Designing a minibinder against ribosome-binding factor A

The target is ribosome-binding factor A from Chloroflexota.

Target sequence: MYQRIDKINALLRQEISLIVAQEISDPRVSFTISVVNVETSRDLGLARVYVTDLGGAEHKMHAIEGLNSASNFIRRLLRKKINLKKIPALEFLDDNSIEEGALLSKKIDDLF

Starting binder sequence: SEEDKKVKKTLDFYVNQIAPHLDIIAEVIRDATEENEEEAKAAVKYILYVIGIVIEDAIFYVEREIERKRREQQ

Everything said here about binding comes from computed structures and outcomes, not from measurements.

The first mutant changes the binder's P to Y at position 20, and it ranks far better than the starting design. The proline, in the first helix, only grazes the target's F31. Tyrosine lies against target residues F31, T32 and L54 and hydrogen bonds to the backbone of L54 and G55. The ring probably fills a space that proline leaves open, and losing a proline may also steady the helix. This mutant becomes the running best.

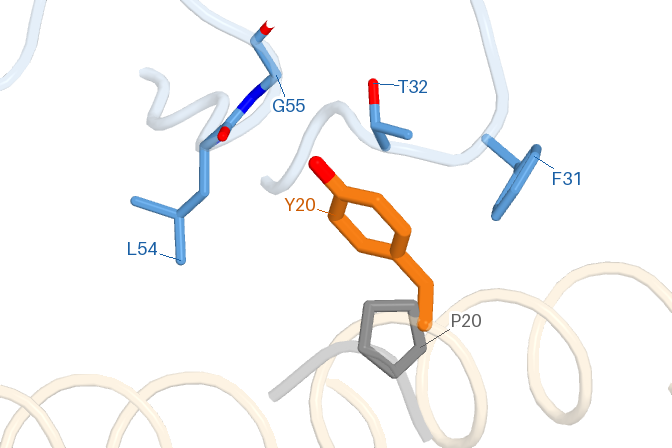
P to Y at binder position 20 beside target F31, T32, L54 and G55, with the old side chain in gray, the new one in orange and target residues in blue. Only one of the repeated predictions is pictured each time, with dashes for its possible hydrogen bonds; some don't hold up in repeat predictions, and the text doesn't count them.

Replacing Y with F at position 46, in the second helix, gives a mutant that ranks worse. The tyrosine hydrogen bonds to the target's T52 and D95 and rests on I98 and L104. Phenylalanine still finds target T52, I98 and E99, but without a hydroxyl it loses the hydrogen bonds, which likely help to anchor the ring. Y46 stays.

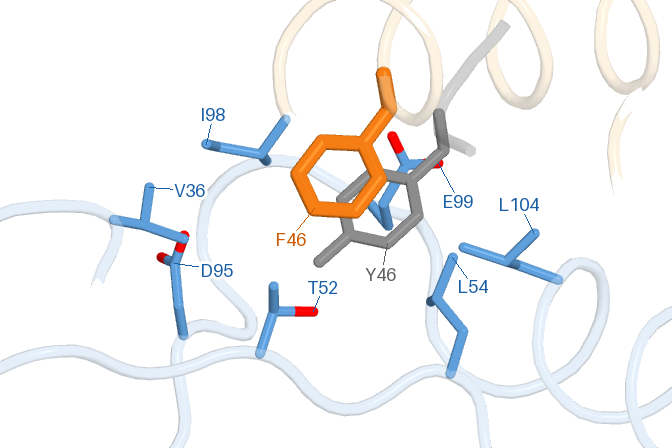
Y to F at binder position 46, near target T52, D95, I98 and L104.

The next mutant pairs F to Y at position 13 with E to D at position 65, and it ranks better. Either ring at 13 sits against the target's A21 and F31, and neither acid at 65 has a lasting contact with the target. The contacts do not explain the gain, but both replacements pass into the running best.

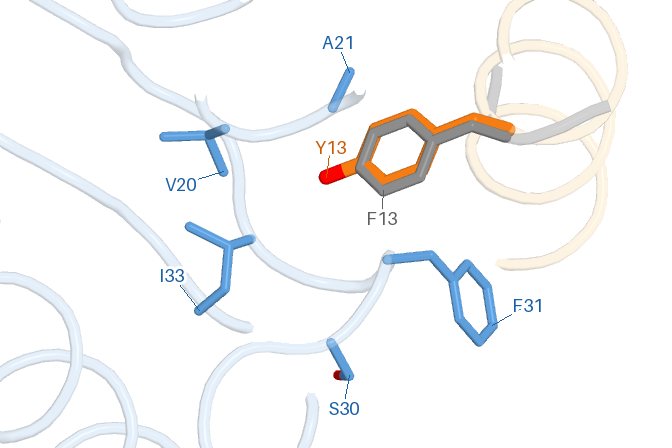
F to Y at binder position 13, near target A21 and F31.

With V to N at position 50, the design ranks far worse. Valine in the second helix sits snugly against the target's T52, which asparagine hardly reaches, and binder I24 also loses its contact with target L54. A polar amide seems a poor substitute for a compact, greasy side chain here, so the valine is kept.

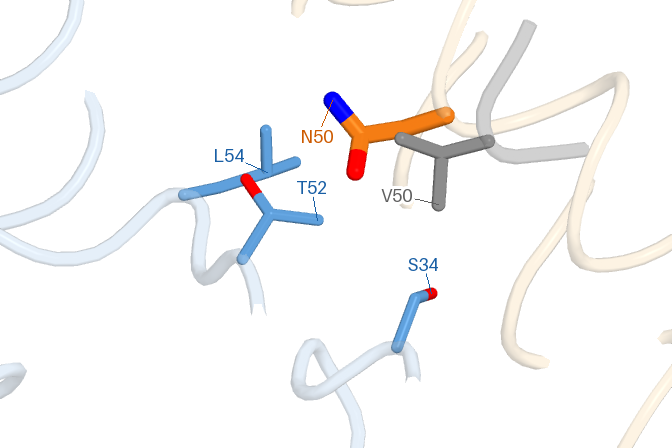
V to N at binder position 50, near target S34, T52 and L54.

Combining Y to W at position 13 with Q to L at position 17 ranks far worse than the running best. Tryptophan meets the same target residues as tyrosine, A21 and F31. Leucine lies against target F31 and T32 but cannot reproduce the glutamine's hydrogen bonds to the backbone of F31 and I33. Leaving that backbone without a polar partner is a plausible cost, though the bulkier tryptophan may contribute. Neither replacement is kept.

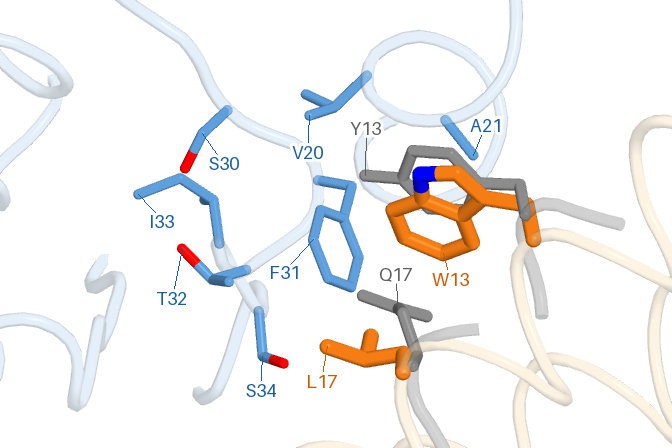
Q to L at binder position 17 and Y to W at 13, near target A21, F31, T32 and I33.

Another mutant carries Y to R at position 20, H to Q at position 21 and I to T at position 47. It ranks far worse and is dropped. Arginine only brushes the target's F31 and T32, giving up the tyrosine's packing and backbone hydrogen bonds. Glutamine settles against target L54, but threonine nearly lets go of it and loses the isoleucine's contact with L104. Thinner hydrophobic cover on this patch probably hurts, though no single replacement can be blamed.

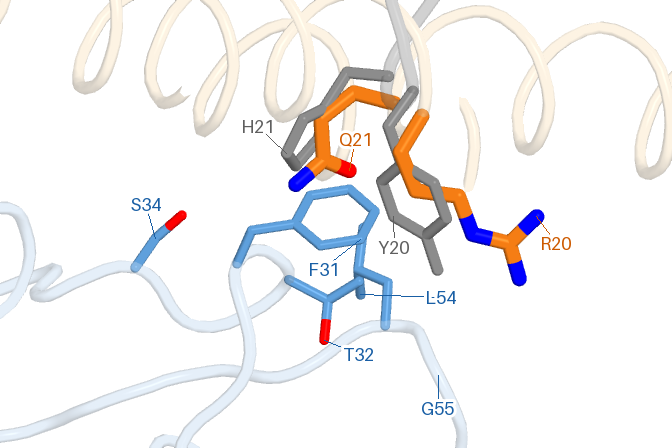
Y to R at binder position 20 and H to Q at 21, near target F31, T32 and L54.

H to F at position 21, together with D to E at position 31, leaves the ranking about the same. Phenylalanine presses on the target's T32 and L54, which histidine only skims, while glutamate loses the aspartate's contact with target L111. Polar links elsewhere also go, including the hydrogen bond from binder Y20 to target G55. Gains and losses may cancel, and the running best is unchanged.

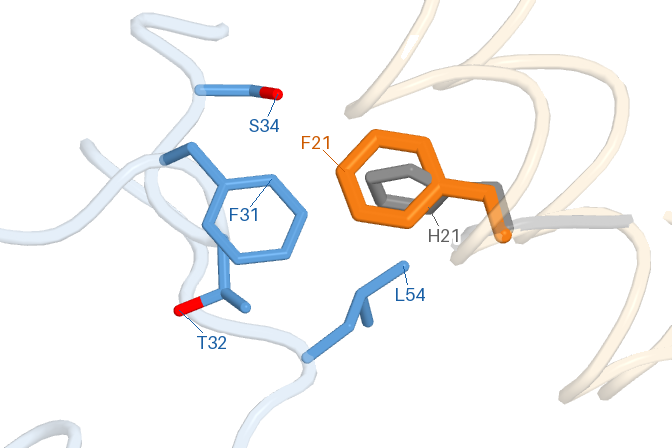
H to F at binder position 21, near target T32, S34 and L54.

Changing Q to Y at position 17, Y to K at position 46 and F to D at position 60 makes the design rank far worse. Tyrosine at 17 leans on the target's T32 without the glutamine's backbone hydrogen bonds. Lysine at 46 abandons target T52, D95 and L104 and scarcely reaches E100. Aspartate at 60 hydrogen bonds to target Q14, but the ring's packing against Q14 and E15 is gone. With several sites disturbed at once, the cost cannot be divided, and the mutant is set aside.

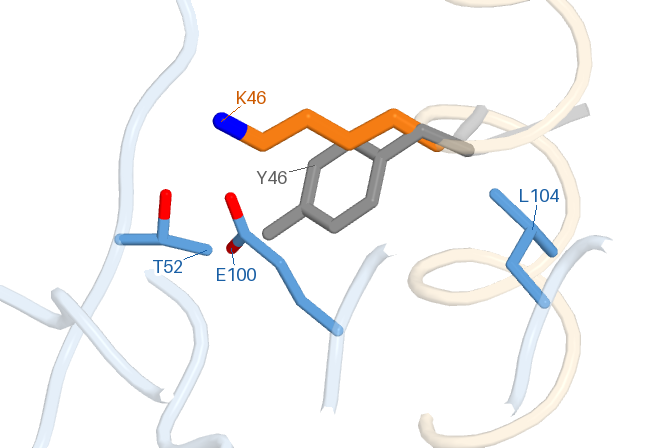
Y to K at binder position 46, with the old binder laid onto the new pose, near target T52, E100 and L104.

The pairing of Y to S at position 13 and F to N at position 60 ranks far worse. Each replacement swaps a ring for a smaller polar group: serine keeps only a faint contact with the target's F31, and asparagine with Q14. Binder Q17 and D57 lose hydrogen bonds to the target too, which suggests that the rings help seat their neighbours. Both rings stay.

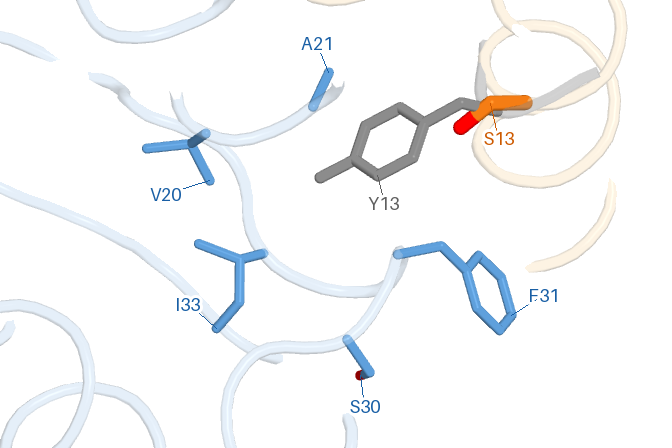
Y to S at binder position 13, near target A21 and F31.

A mutant with Y to L at position 20, N to K at position 36 and A to N at position 43 ranks far worse. Leucine still covers the target's F31, T32 and L54, but it cannot hydrogen bond to the backbone there. In the binder's loop, lysine loses the asparagine's light contact with target K107, and asparagine at 43 gives up the alanine's closer one. Grease alone may not be enough at 20, although the other replacements cloud that reading. None is carried forward.

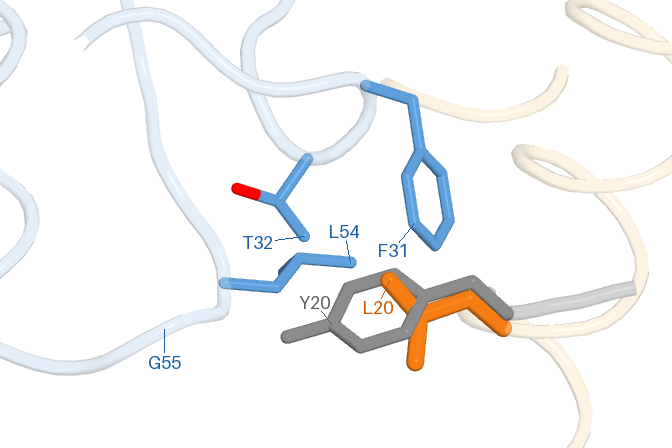
Y to L at binder position 20, near target F31, T32, L54 and G55.

Y to R at position 20, I to M at position 24 and Y to N at position 61 together rank far worse and are discarded. The prediction cannot place this mutant on the target with confidence, so there are no new contacts to read. In the running best, binder Y20 and I24 both lean on target L54, and Y61 covers target L18. Altering all these supports may simply be too much.

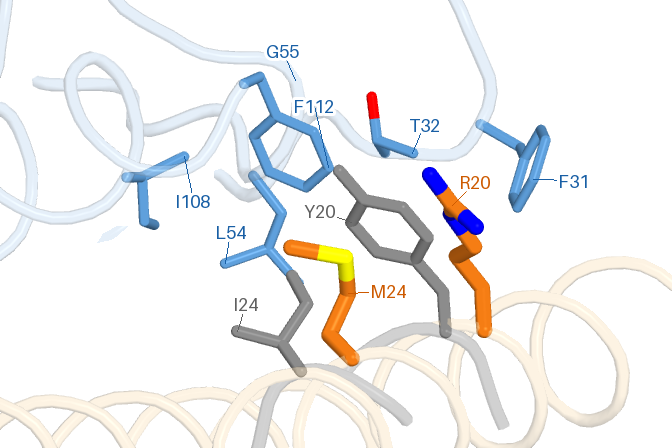
Y to R at binder position 20 and I to M at 24, with target F31, T32, L54 and I108.

The ranking holds about level for E to D at position 27 with Y to F at position 49. Neither acid at 27 engages the target steadily, and either ring at 49 rests on the target's V36. Unlike the hydroxyl at 46, the one at 49 has no hydrogen bond to the target to lose, which may be why its removal is tolerated. The running best remains as it is.

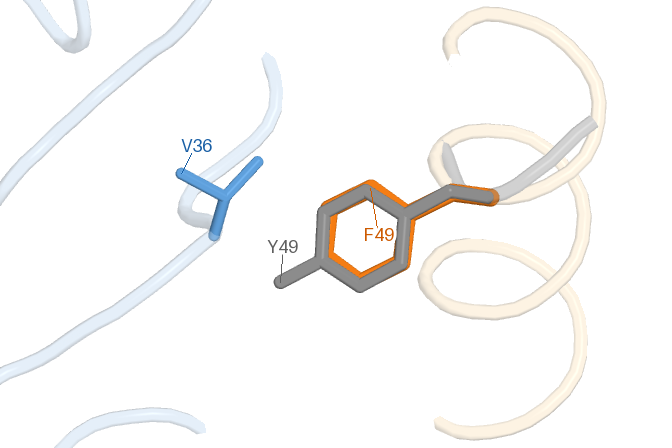
Y to F at binder position 49, beside target V36.

Next come Y to F at position 13, Y to N at position 20 and I to L at position 24, which rank far worse. Phenylalanine keeps the contacts with target A21 and F31, and leucine keeps L54 while adding I108. Asparagine at 20, however, reaches only target F31, losing T32, L54 and the backbone hydrogen bonds. It is the likeliest cause, though it is not tested alone, and the mutant is left behind.

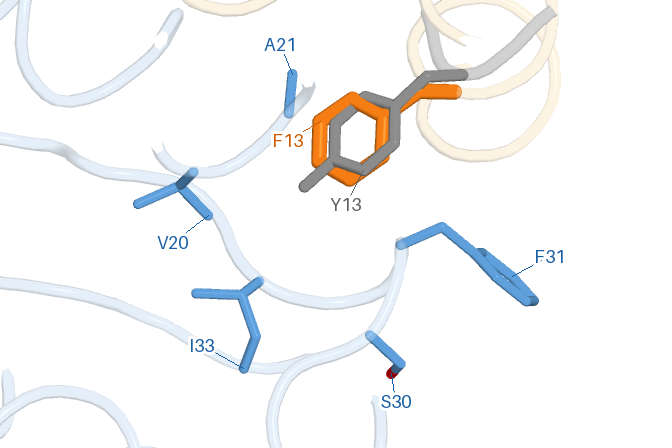
Y to F at binder position 13, near target A21 and F31.

On its own, I to F at position 47 ranks far worse. Isoleucine bridges the target's L54 and L104, whereas phenylalanine touches only L54. Binder I24 also comes off target L54, Y46 comes off L104, and Y20 loses its hydrogen bond to G55. The ring appears too bulky for this spot, pushing its neighbours out of place, so I47 is retained.

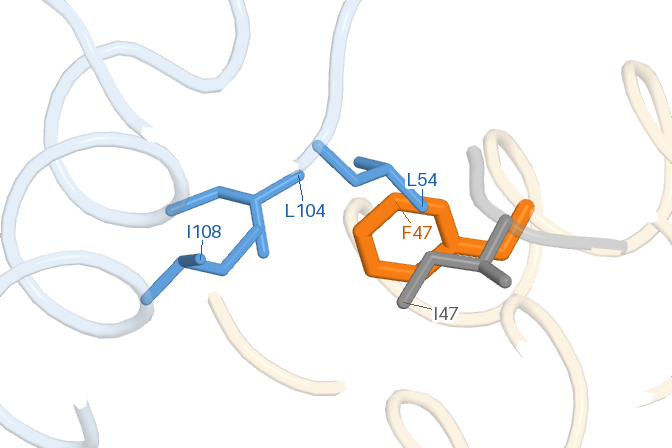
I to F at binder position 47, near target L54, L104 and I108.

A mutant with I to V at position 24, D to H at position 31 and E to K at position 39 ranks about the same. Valine preserves the contact with the target's L54, histidine moves from target L111 to F112, and lysine lies closer against target K107 than the glutamate does. This edge of the interface seems forgiving, but the running best does not change.

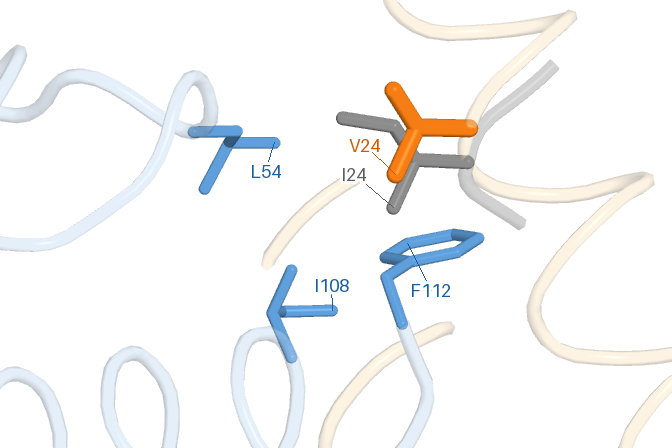
I to V at binder position 24, near target L54, I108 and F112.

With Q to K at position 17, H to Y at position 21 and R to Q at position 64, the design ranks better. Lysine keeps the packing on the target's F31 and the hydrogen bond to the I33 backbone, trading the bond to the F31 backbone for one to S34. Tyrosine turns the histidine's glancing contacts into packing on target T32 and L54, with hydrogen bonds to S34 and the T32 backbone. Glutamine gives up a salt bridge with target E15 but removes a positive charge close to target K81. Any of these could help, enough to outweigh lost hydrogen bonds from binder Y20 to G55 and Y46 to T52. All three replacements join the running best.

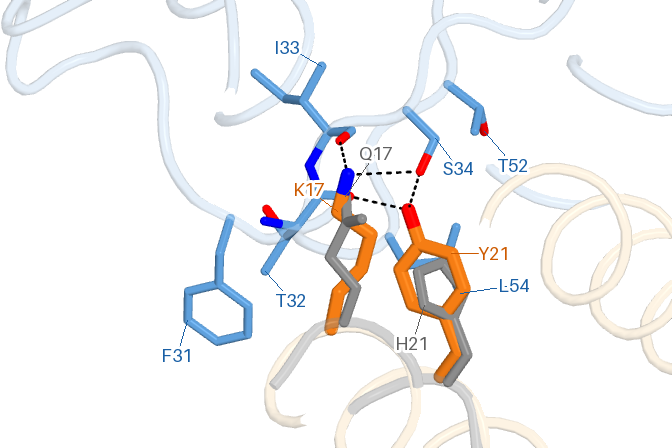
Q to K at binder position 17 and H to Y at 21, near target F31, T32, I33, S34 and L54.

That mutant is the best design overall, ranking far better than the start with a confidently predicted interface. It carries Y13, K17, Y20, Y21, Q64 and D65 as its replacements.

Final binder sequence: SEEDKKVKKTLDYYVNKIAYYLDIIAEVIRDATEENEEEAKAAVKYILYVIGIVIEDAIFYVEQDIERKRREQQ

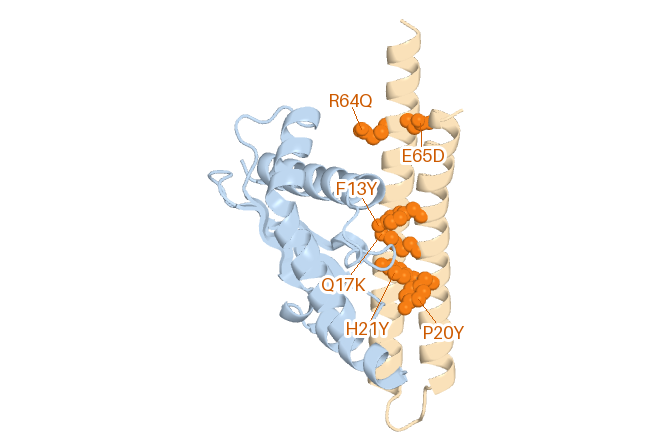
The whole final complex, with the target in pale blue, the binder in pale orange and side chains that differ from the start as orange spheres.

The predictions favor a binder that covers the target's F31, T32 and L54 while hydrogen bonding to the nearby backbone. On the first helix, that means above all tyrosine at 20, supported by a ring at 13, a long hydrogen bond donor at 17 and an aliphatic side chain at 24. Tyrosine at 21 fits the same pattern, though it is only tested in company.

On the second helix, the predictions favor tyrosine at 46, with its hydroxyl toward target D95, isoleucine at 47 between target L54 and L104, and valine at 50 against target T52 and V36. The best design also keeps binder D57 paired with target R13, and rings at 60 and 61 over target Q14, E15 and L18. Positions 27, 31, 39 and 49 appear more tolerant. What the predictions argue against is swapping interface rings for small polar or charged residues, stripping the hydroxyl from 46, crowding 47 with a ring, or putting a polar amide at 50.